# Mutating a minibinder against a DUF3224 domain-containing protein

The target was a DUF3224 domain-containing protein from Actinomycetes.

Target sequence: MTDDAPFIAPFEIIGWEQSSYGDEGERSELARVTVTKVFTGDIEGESAAELLMASNPVGAGYVASELFTGVIGGRAGSLVIQHGGLAEGDDGHSFGSIVPGSGTGALAGARGEAIYANNEEGHTLTLTLRFVDEG

Starting minibinder: DEIIEELREIAIDFARDALGDDAEIDVEVEEDEERKTYRIRLDAEAESDAGHPIKLTVELRVSQASSPERIRKRYRSIGIFMNQ

Predicted structure:
Amino acid sequence: MTDDAPFIAPFEIIGWEQSSYGDEGERSELARVTVTKVFTGDIEGESAAELLMASNPVGAGYVASELFTGVIGGRAGSLVIQHGGLAEGDDGHSFGSIVPGSGTGALAGARGEAIYANNEEGHTLTLTLRFVDEG
Amino acid sequence: DEIIEELREIAIDFARDALGDDAEIDVEVEEDEERKTYRIRLDAEAESDAGHPIKLTVELRVSQASSPERIRKRYRSIGIFMNQ
């Protein structure tokens, strides 16, 4: 149960650098990807993410570690989101969380969940944000 | 040499589908005789509708025994991920 309405913001992927790291002929294709993004709206700034991806004829999955720098709801700073997803056919789910203690500046103490999506409206990040005292 | 040109064409087609017909595209194909593979490096650049520069780099190593259709499917999978 979330405490407040989430921040929802569009983003554009402005960089995609992909290379394979698995053996040729393996059942699953393994890729390393560096992704850069630009966010506008209530989440405004840029991010850089490192992804590890796997895909095969049955399904696919990824994990990511993403550094965001910018402004969220008027709070300037940076934070790290780790996220991923799995898919098999039409079934799938994703997950994401702010790495505890990763917030800087006005984002210090940030905690929350993140959902990355691509839909008819384009790429969006939905972020449920709360703050704790870190001492 | 005919296969190398086909591989180049496959990578170019993918880049145009991903970034649009105005994209600047560079493709290098290198043969590795010891591994019996080709290395295909795609570098492409375009501009988003919002005016942001977009950079795409994809490097694949494919078996010389792979069919062109199998290679097209590998690029298609990348496109699907990029749109997720």

All structures and binding outcomes described here were computed, not measured.

## 1. A50P/E59V/S77T

In the starting binder, loop residue A50 grazed target E12, E59 in strand 3 paired its backbone with target Q18, and S77 in helix 2 had no stable contact. The candidate ranked far worse and was discarded. No reliable binding mode was predicted, so the cause could not be traced.

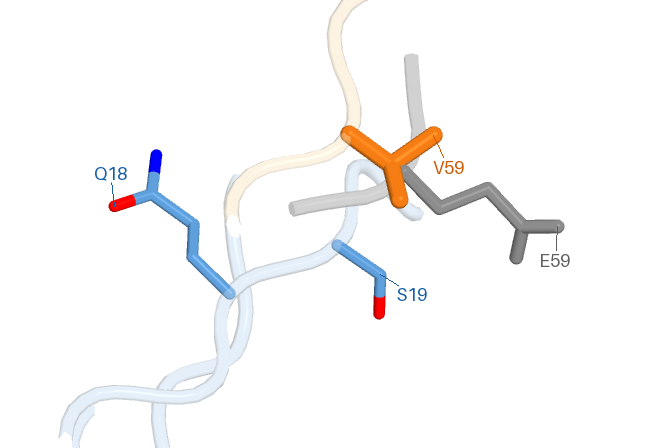
E59V near target Q18 and S19, with the old side chain in gray, the new one in orange and target residues in blue. The close-ups each come from a single predicted structure, whose polar contacts are dashed; the discussion ignores those that don't recur across predictions.

## 2. L60V

Binder L60, in strand 3, lay at the fringe of target S20 and E29. With valine there, predicted affinity was essentially unchanged, and the starting design stayed. V60 only brushed S20, suggesting that the larger leucine had contributed little.

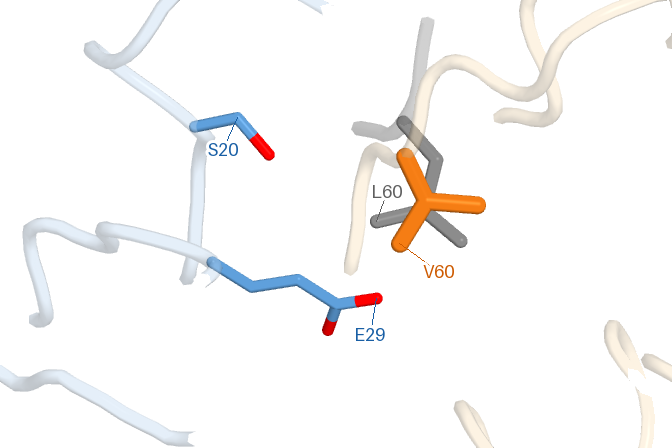
L60V beside target S20 and E29.

## 3. F81W

F81, in binder helix 2, rested against target W16, M53, S55 and A60. The tryptophan candidate ranked level with the start and was not kept. W81 exchanged S55 for G61 and Y62, so this largely hydrophobic patch apparently accommodated a larger ring without rewarding it.

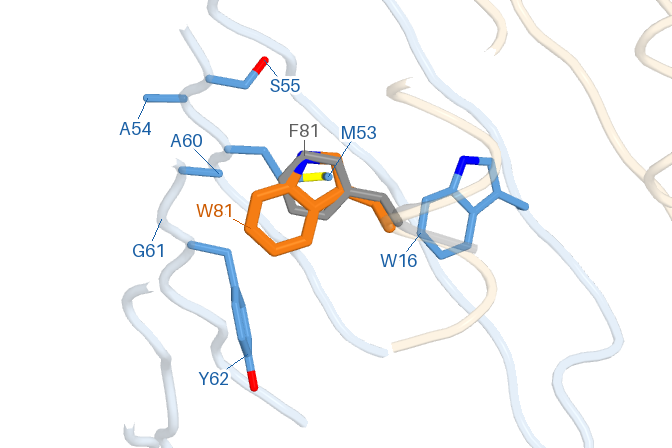
F81W among target W16, M53, S55, A60, G61 and Y62.

## 4. P53L/L56P

Both mutations fell in binder strand 3, where P53 skimmed target I14 and L56 leaned on target W16. Predicted affinity fell sharply, and the pair was rejected. The complex could not be modelled with confidence. Proline lacks an amide hydrogen and may have distorted the strand that paired with the target, although L56P was not tested alone.

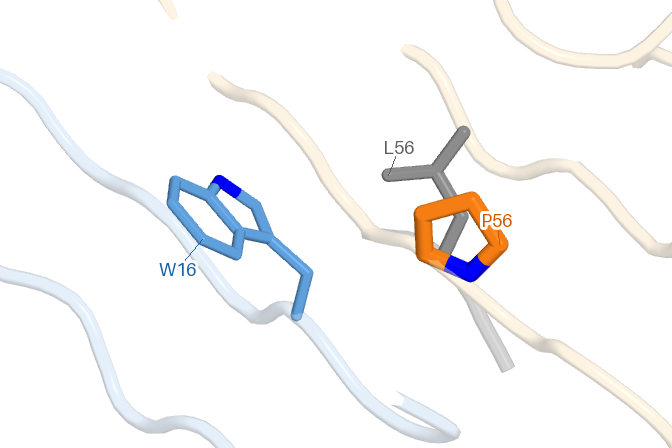
L56P next to target W16.

## 5. I54F/L56F/R74Y

Binder I54 and L56 lay against target I14 and W16, respectively, while R74 in helix 2 formed a salt bridge with target E29. This candidate ranked far below the start and was dropped. F54 spread across target I13 to W16, F56 still met W16, and Y74 touched E29 and hydrogen-bonded to Q18. These contacts did not explain the loss, though the added bulk may have strained the binder.

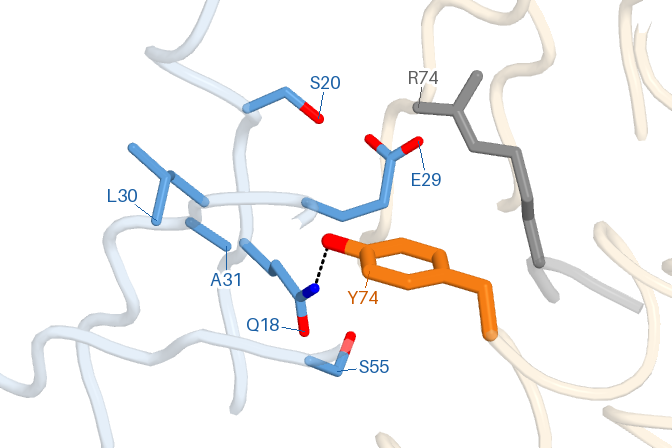
R74Y near target Q18, S20 and E29.

## 6. R61Y/I78L/N83Y

In the binder, R61 contacted target E24, I78 touched Q18, and N83 made a backbone hydrogen bond to N118. The ranking hardly moved, leaving the start as the running best. In a shifted pose, Y61 disengaged, L78 stayed on Q18, and Y83 settled against target M53 and Y62. Binder M82 left W16 as I80 reached it, so gains and losses may have cancelled.

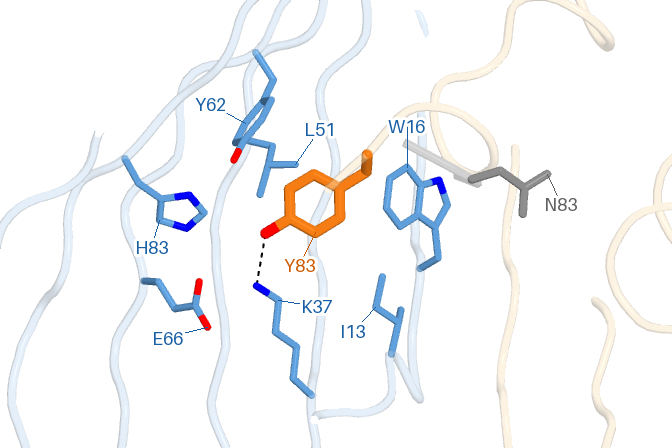
N83Y near target W16, L51 and Y62, with the old binder superimposed on the new pose.

## 7. I78T

I78 presented a hydrocarbon side chain from binder helix 2 to the polar target Q18. Predicted affinity increased with threonine, and this candidate became the running best. T78 retained the contact, binder V58 also reached Q18, and S63 gained a backbone hydrogen bond to target E24. A small polar residue plausibly suited the glutamine better than isoleucine or the leucine tried earlier.

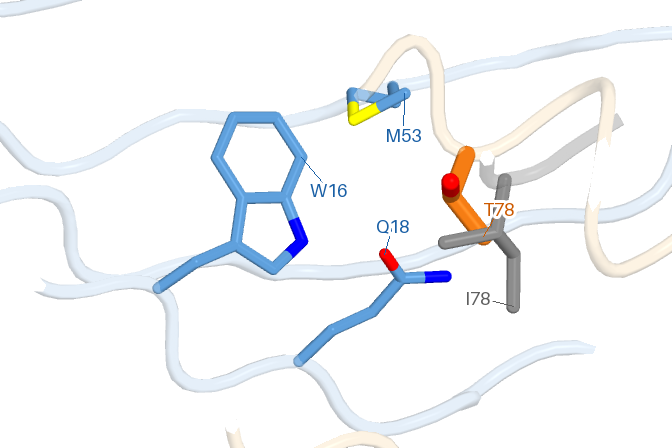
I78T beside target W16, Q18 and M53.

## 8. I80Y

I80, in binder helix 2, had no persistent partner on the target. The candidate ranked alongside the running best and was set aside. Y80 reached target A87, but the bond from binder S63 to target E24 disappeared, perhaps offsetting this small gain.

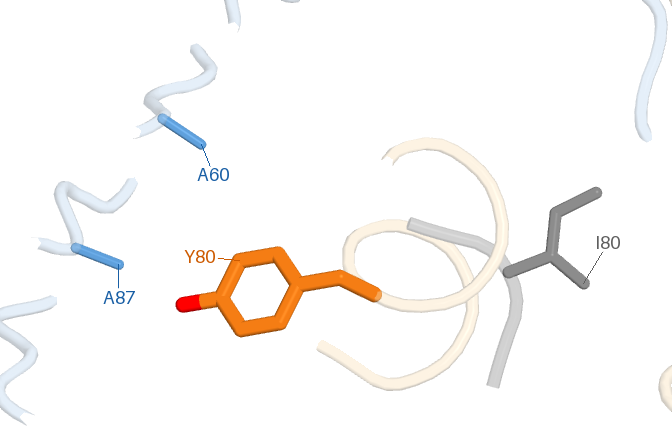
I80Y near target A60 and A87, with the old binder superimposed on the new pose.

## 9. P53A

Binder P53 made only glancing contact with target I14. Alanine left predicted affinity about where it was, so proline stayed. A53 was equally peripheral, suggesting that this side chain mattered little to the interface.

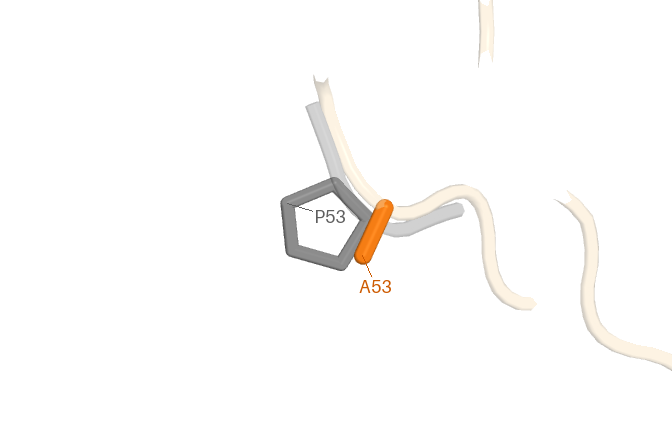
P53A, with no target residue close enough to be drawn.

## 10. V58Y/R61N

In binder strand 3, V58 sat against target Q18, and R61 lightly touched S20, G22 and E24. A large decrease in predicted affinity ruled this pair out. Y58 added a hydrogen bond to Q18, N61 remained marginal, and binder S63 lost its bond to target E24. Crowding around Q18 or the loss of positive charge near E24 could have been responsible.

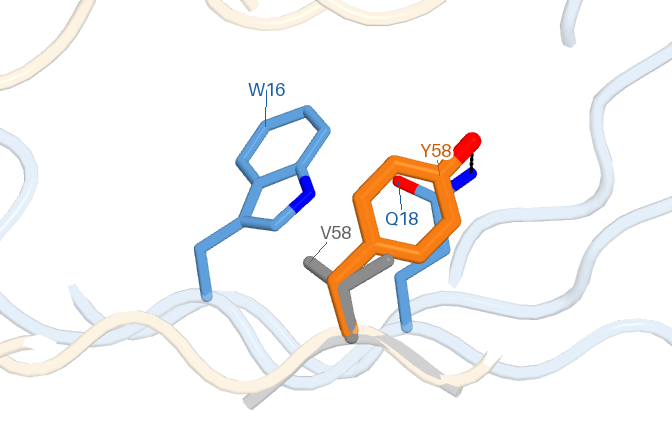
V58Y beside target W16 and Q18.

## 11. R74H/G79S

Binder R74 now hydrogen-bonded to target S20 and formed salt bridges with E24 and E29, whereas G79, in the same helix, had no regular contact. The candidate ranked neither higher nor lower and was not retained. H74 touched E29 and hydrogen-bonded to Q18, while S79 remained free. Binder R70 and K73 found the backbone of target E26 and N56, possibly compensating for the lost salt bridges.

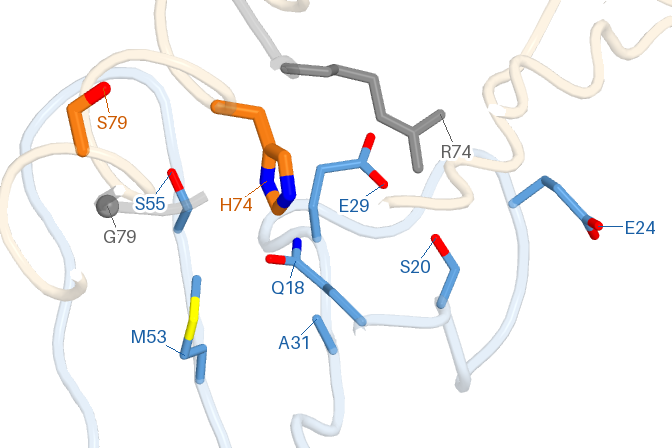
R74H/G79S with target Q18, S20, E24, E29, M53 and S55.

## 12. F81T

In the running best, binder F81 no longer held a consistent target contact. Threonine made no appreciable difference to predicted affinity and was not adopted. T81 nestled against target W16, M53 and Y62, and binder N83 hydrogen-bonded to N118. The patch therefore seemed not to require an aromatic ring.

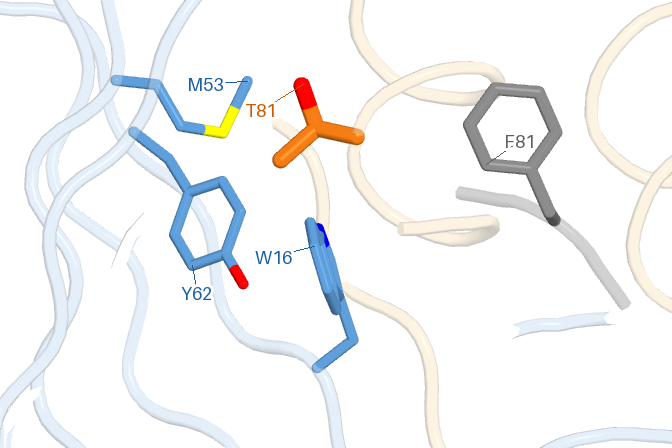
F81T against target W16, M53 and Y62, with the old binder superimposed on the new pose.

## 13. R74Q

This mutation removed the charge of binder R74, which engaged target S20, E24 and E29. The candidate ranked better and became the running best, carrying I78T with it. Q74 touched only E29, while binder R61 engaged target S20 and E24, and R70 bonded to the E26 backbone. Glutamine may have let these arginines settle more favorably, but similar R70 bonding had brought no gain with H74, so the explanation was tentative.

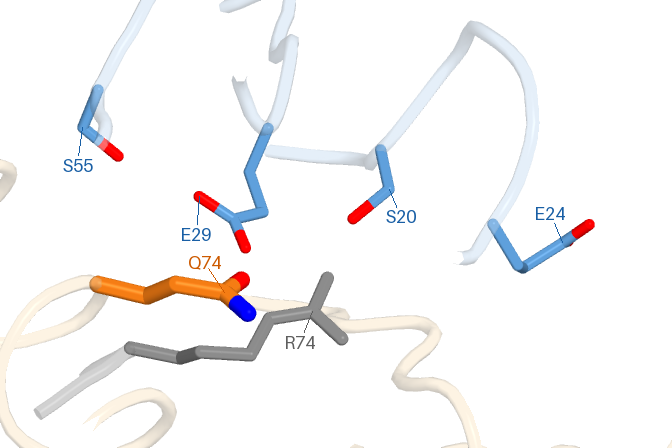
R74Q near target S20, E24, E29 and S55.

## 14. R35M/I54F/M82S

Binder loop residue R35 formed a salt bridge with target E24, I54 contacted I14, and M82 lay against W16 with a backbone hydrogen bond to H123. Predicted affinity dropped steeply, and none of these mutations was kept. M35 scarcely reached E24, F54 covered target I13 to G15, and S82 traded both contacts for a backbone bond to N118. Losing the salt bridge or the methionine's packing could have hurt, as could F54, which had also appeared in the fifth candidate.

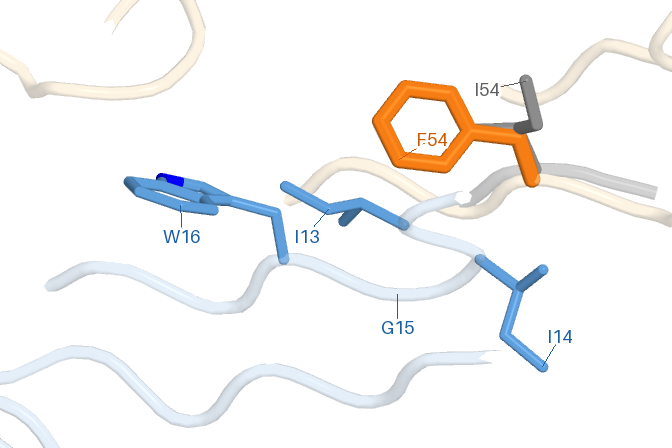
I54F against target I13, I14, G15 and W16.

## 15. D49K/A50R/L60R

In the binder loop preceding strand 3, D49 had no lasting contact and A50 grazed target E12. Further along, L60 just reached target Q18 and S20. The candidate ranked higher, and all three mutations were carried forward. K49 made a backbone hydrogen bond to E12, R50 lay against E12 and T40, and R60 formed a salt bridge with E29, although binder E59 and R61 lost bonds to S20. Added positive charge probably complemented the two glutamates, but no single mutation could be credited.

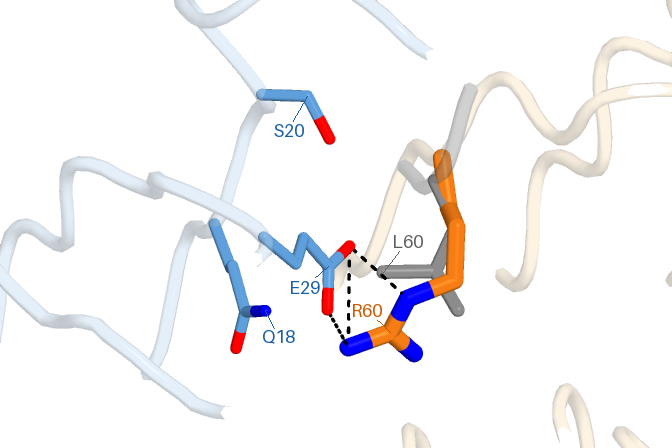
L60R near target Q18, S20 and E29.

## 16. I80Y/F81V

In binder helix 2, I80 still lacked a partner, while F81 now contacted target M53, A60, G61 and Y62. Predicted affinity rose, making this the new running best. Y80 hydrogen-bonded to the backbone of target G89, and V81 fitted against W16, M53 and Y62. I80Y alone had been neutral in an earlier background, so the compact valine may have helped both by filling the patch and by letting the tyrosine reach the G89 loop.

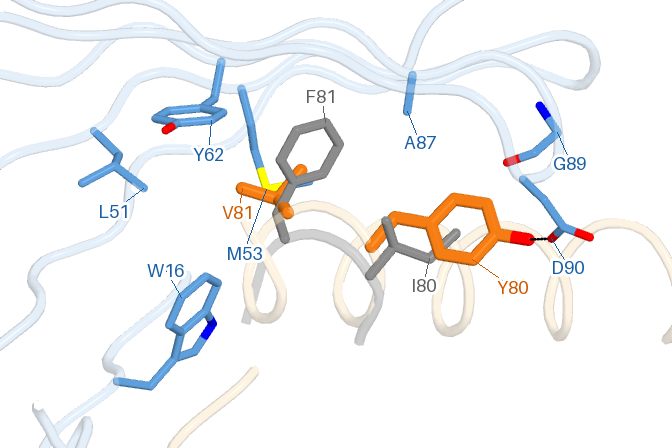
I80Y/F81V with target W16, M53, Y62, A87 and G89.

## 17. L56A

Binder L56 rested on the ring of target W16. The alanine candidate ranked about equally, and leucine was retained. A56 kept only a faint contact, and binder T78 also left W16, while R61 gained contacts with target S20 and E29. This rearrangement may have made up for the lost packing.

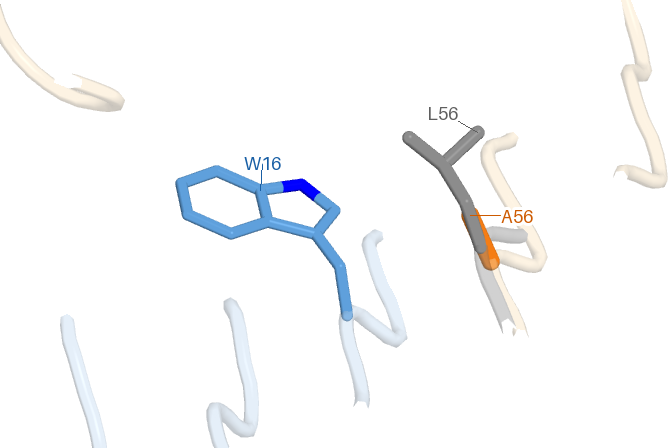
L56A next to target W16.

## 18. E24V/I54V/S77V

The binder's own E24, in strand 1, did not engage the target. Binder I54 contacted target I14, and S77 brushed M53, S55 and A60. Predicted affinity held steady, and the running best stood. V24 remained unengaged, V54 preserved the I14 contact, and V77 sat more closely against S55 and A60. The loss of the bond from binder M82 to target H123 may have balanced these small gains in packing.

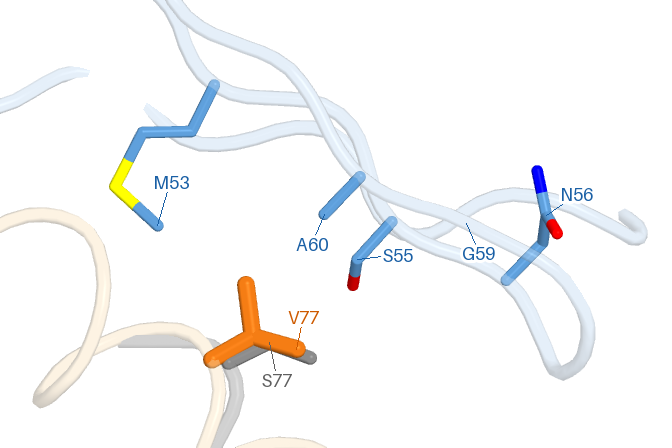
S77V near target M53, S55 and A60.

## 19. I54V/R60Y/K73Y

Binder I54 touched target I14, R60 formed a salt bridge with E29, and K73 in helix 2 both contacted P57 and hydrogen-bonded to its backbone. The candidate ranked lower and was rejected. V54 stayed on I14, Y60 hydrogen-bonded to Q18, and Y73 lay along target S55 to P57 without the backbone bond. Since I54V had been tolerated in the preceding candidate, replacing the two basic residues was the likelier cause, even though binder R70 took over the E29 salt bridge.

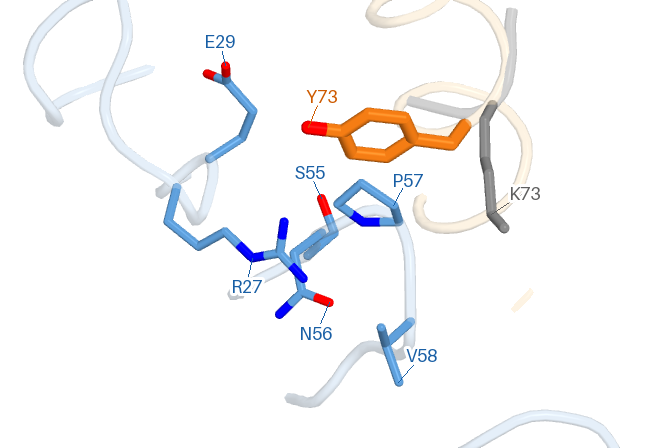
K73Y near target S55, N56 and P57.

## The best design

Candidate 16 was the best overall, combining D49K/A50R/L60R/R74Q/I78T/I80Y/F81V. It ranked far better than the start, and its interface was predicted with confidence.

Final sequence: DEIIEELREIAIDFARDALGDDAEIDVEVEEDEERKTYRIRLDAEAESKRGHPIKLTVERRVSQASSPERIRKQYRSTGYVMNQ

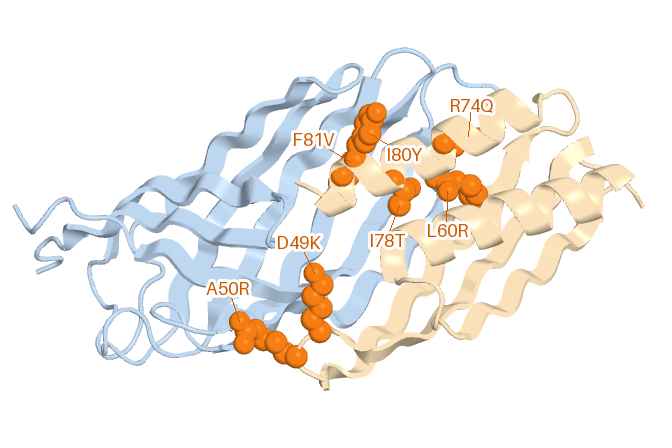
The final complex, with the target in pale blue, the binder in pale orange and side chains that differ from the start as orange spheres.

## What the predictions favored

The interface rested on backbone pairing of binder K55, T57 and E59 with target I14, W16, Q18 and S20. Along this binder strand, the predictions favored aliphatic residues of modest size: isoleucine or valine at 54 against I14, leucine or alanine at 56 near W16, and valine at 58 against Q18. Every candidate with an aromatic residue at these positions, or proline at 56, ranked far worse, although each carried other mutations too.

The target's acidic residues were best matched by basic ones, with binder K49 and R50 near E12, R35 and R61 at E24, and R60 at E29. Position 74 was the exception, where neutral glutamine outranked arginine and ultimately hydrogen-bonded to E29.

On helix 2, the predictions favored a small polar threonine at 78, hydrogen-bonded to target Q18, and valine at 81 on the W16, M53 and Y62 patch, together with tyrosine at 80 reaching G89. Binder M82 against W16 and K73 at P57 appeared worth keeping, though neither was tested alone. Extra bulk was best avoided unless it met a specific need, since larger rings often added contacts without raising predicted affinity.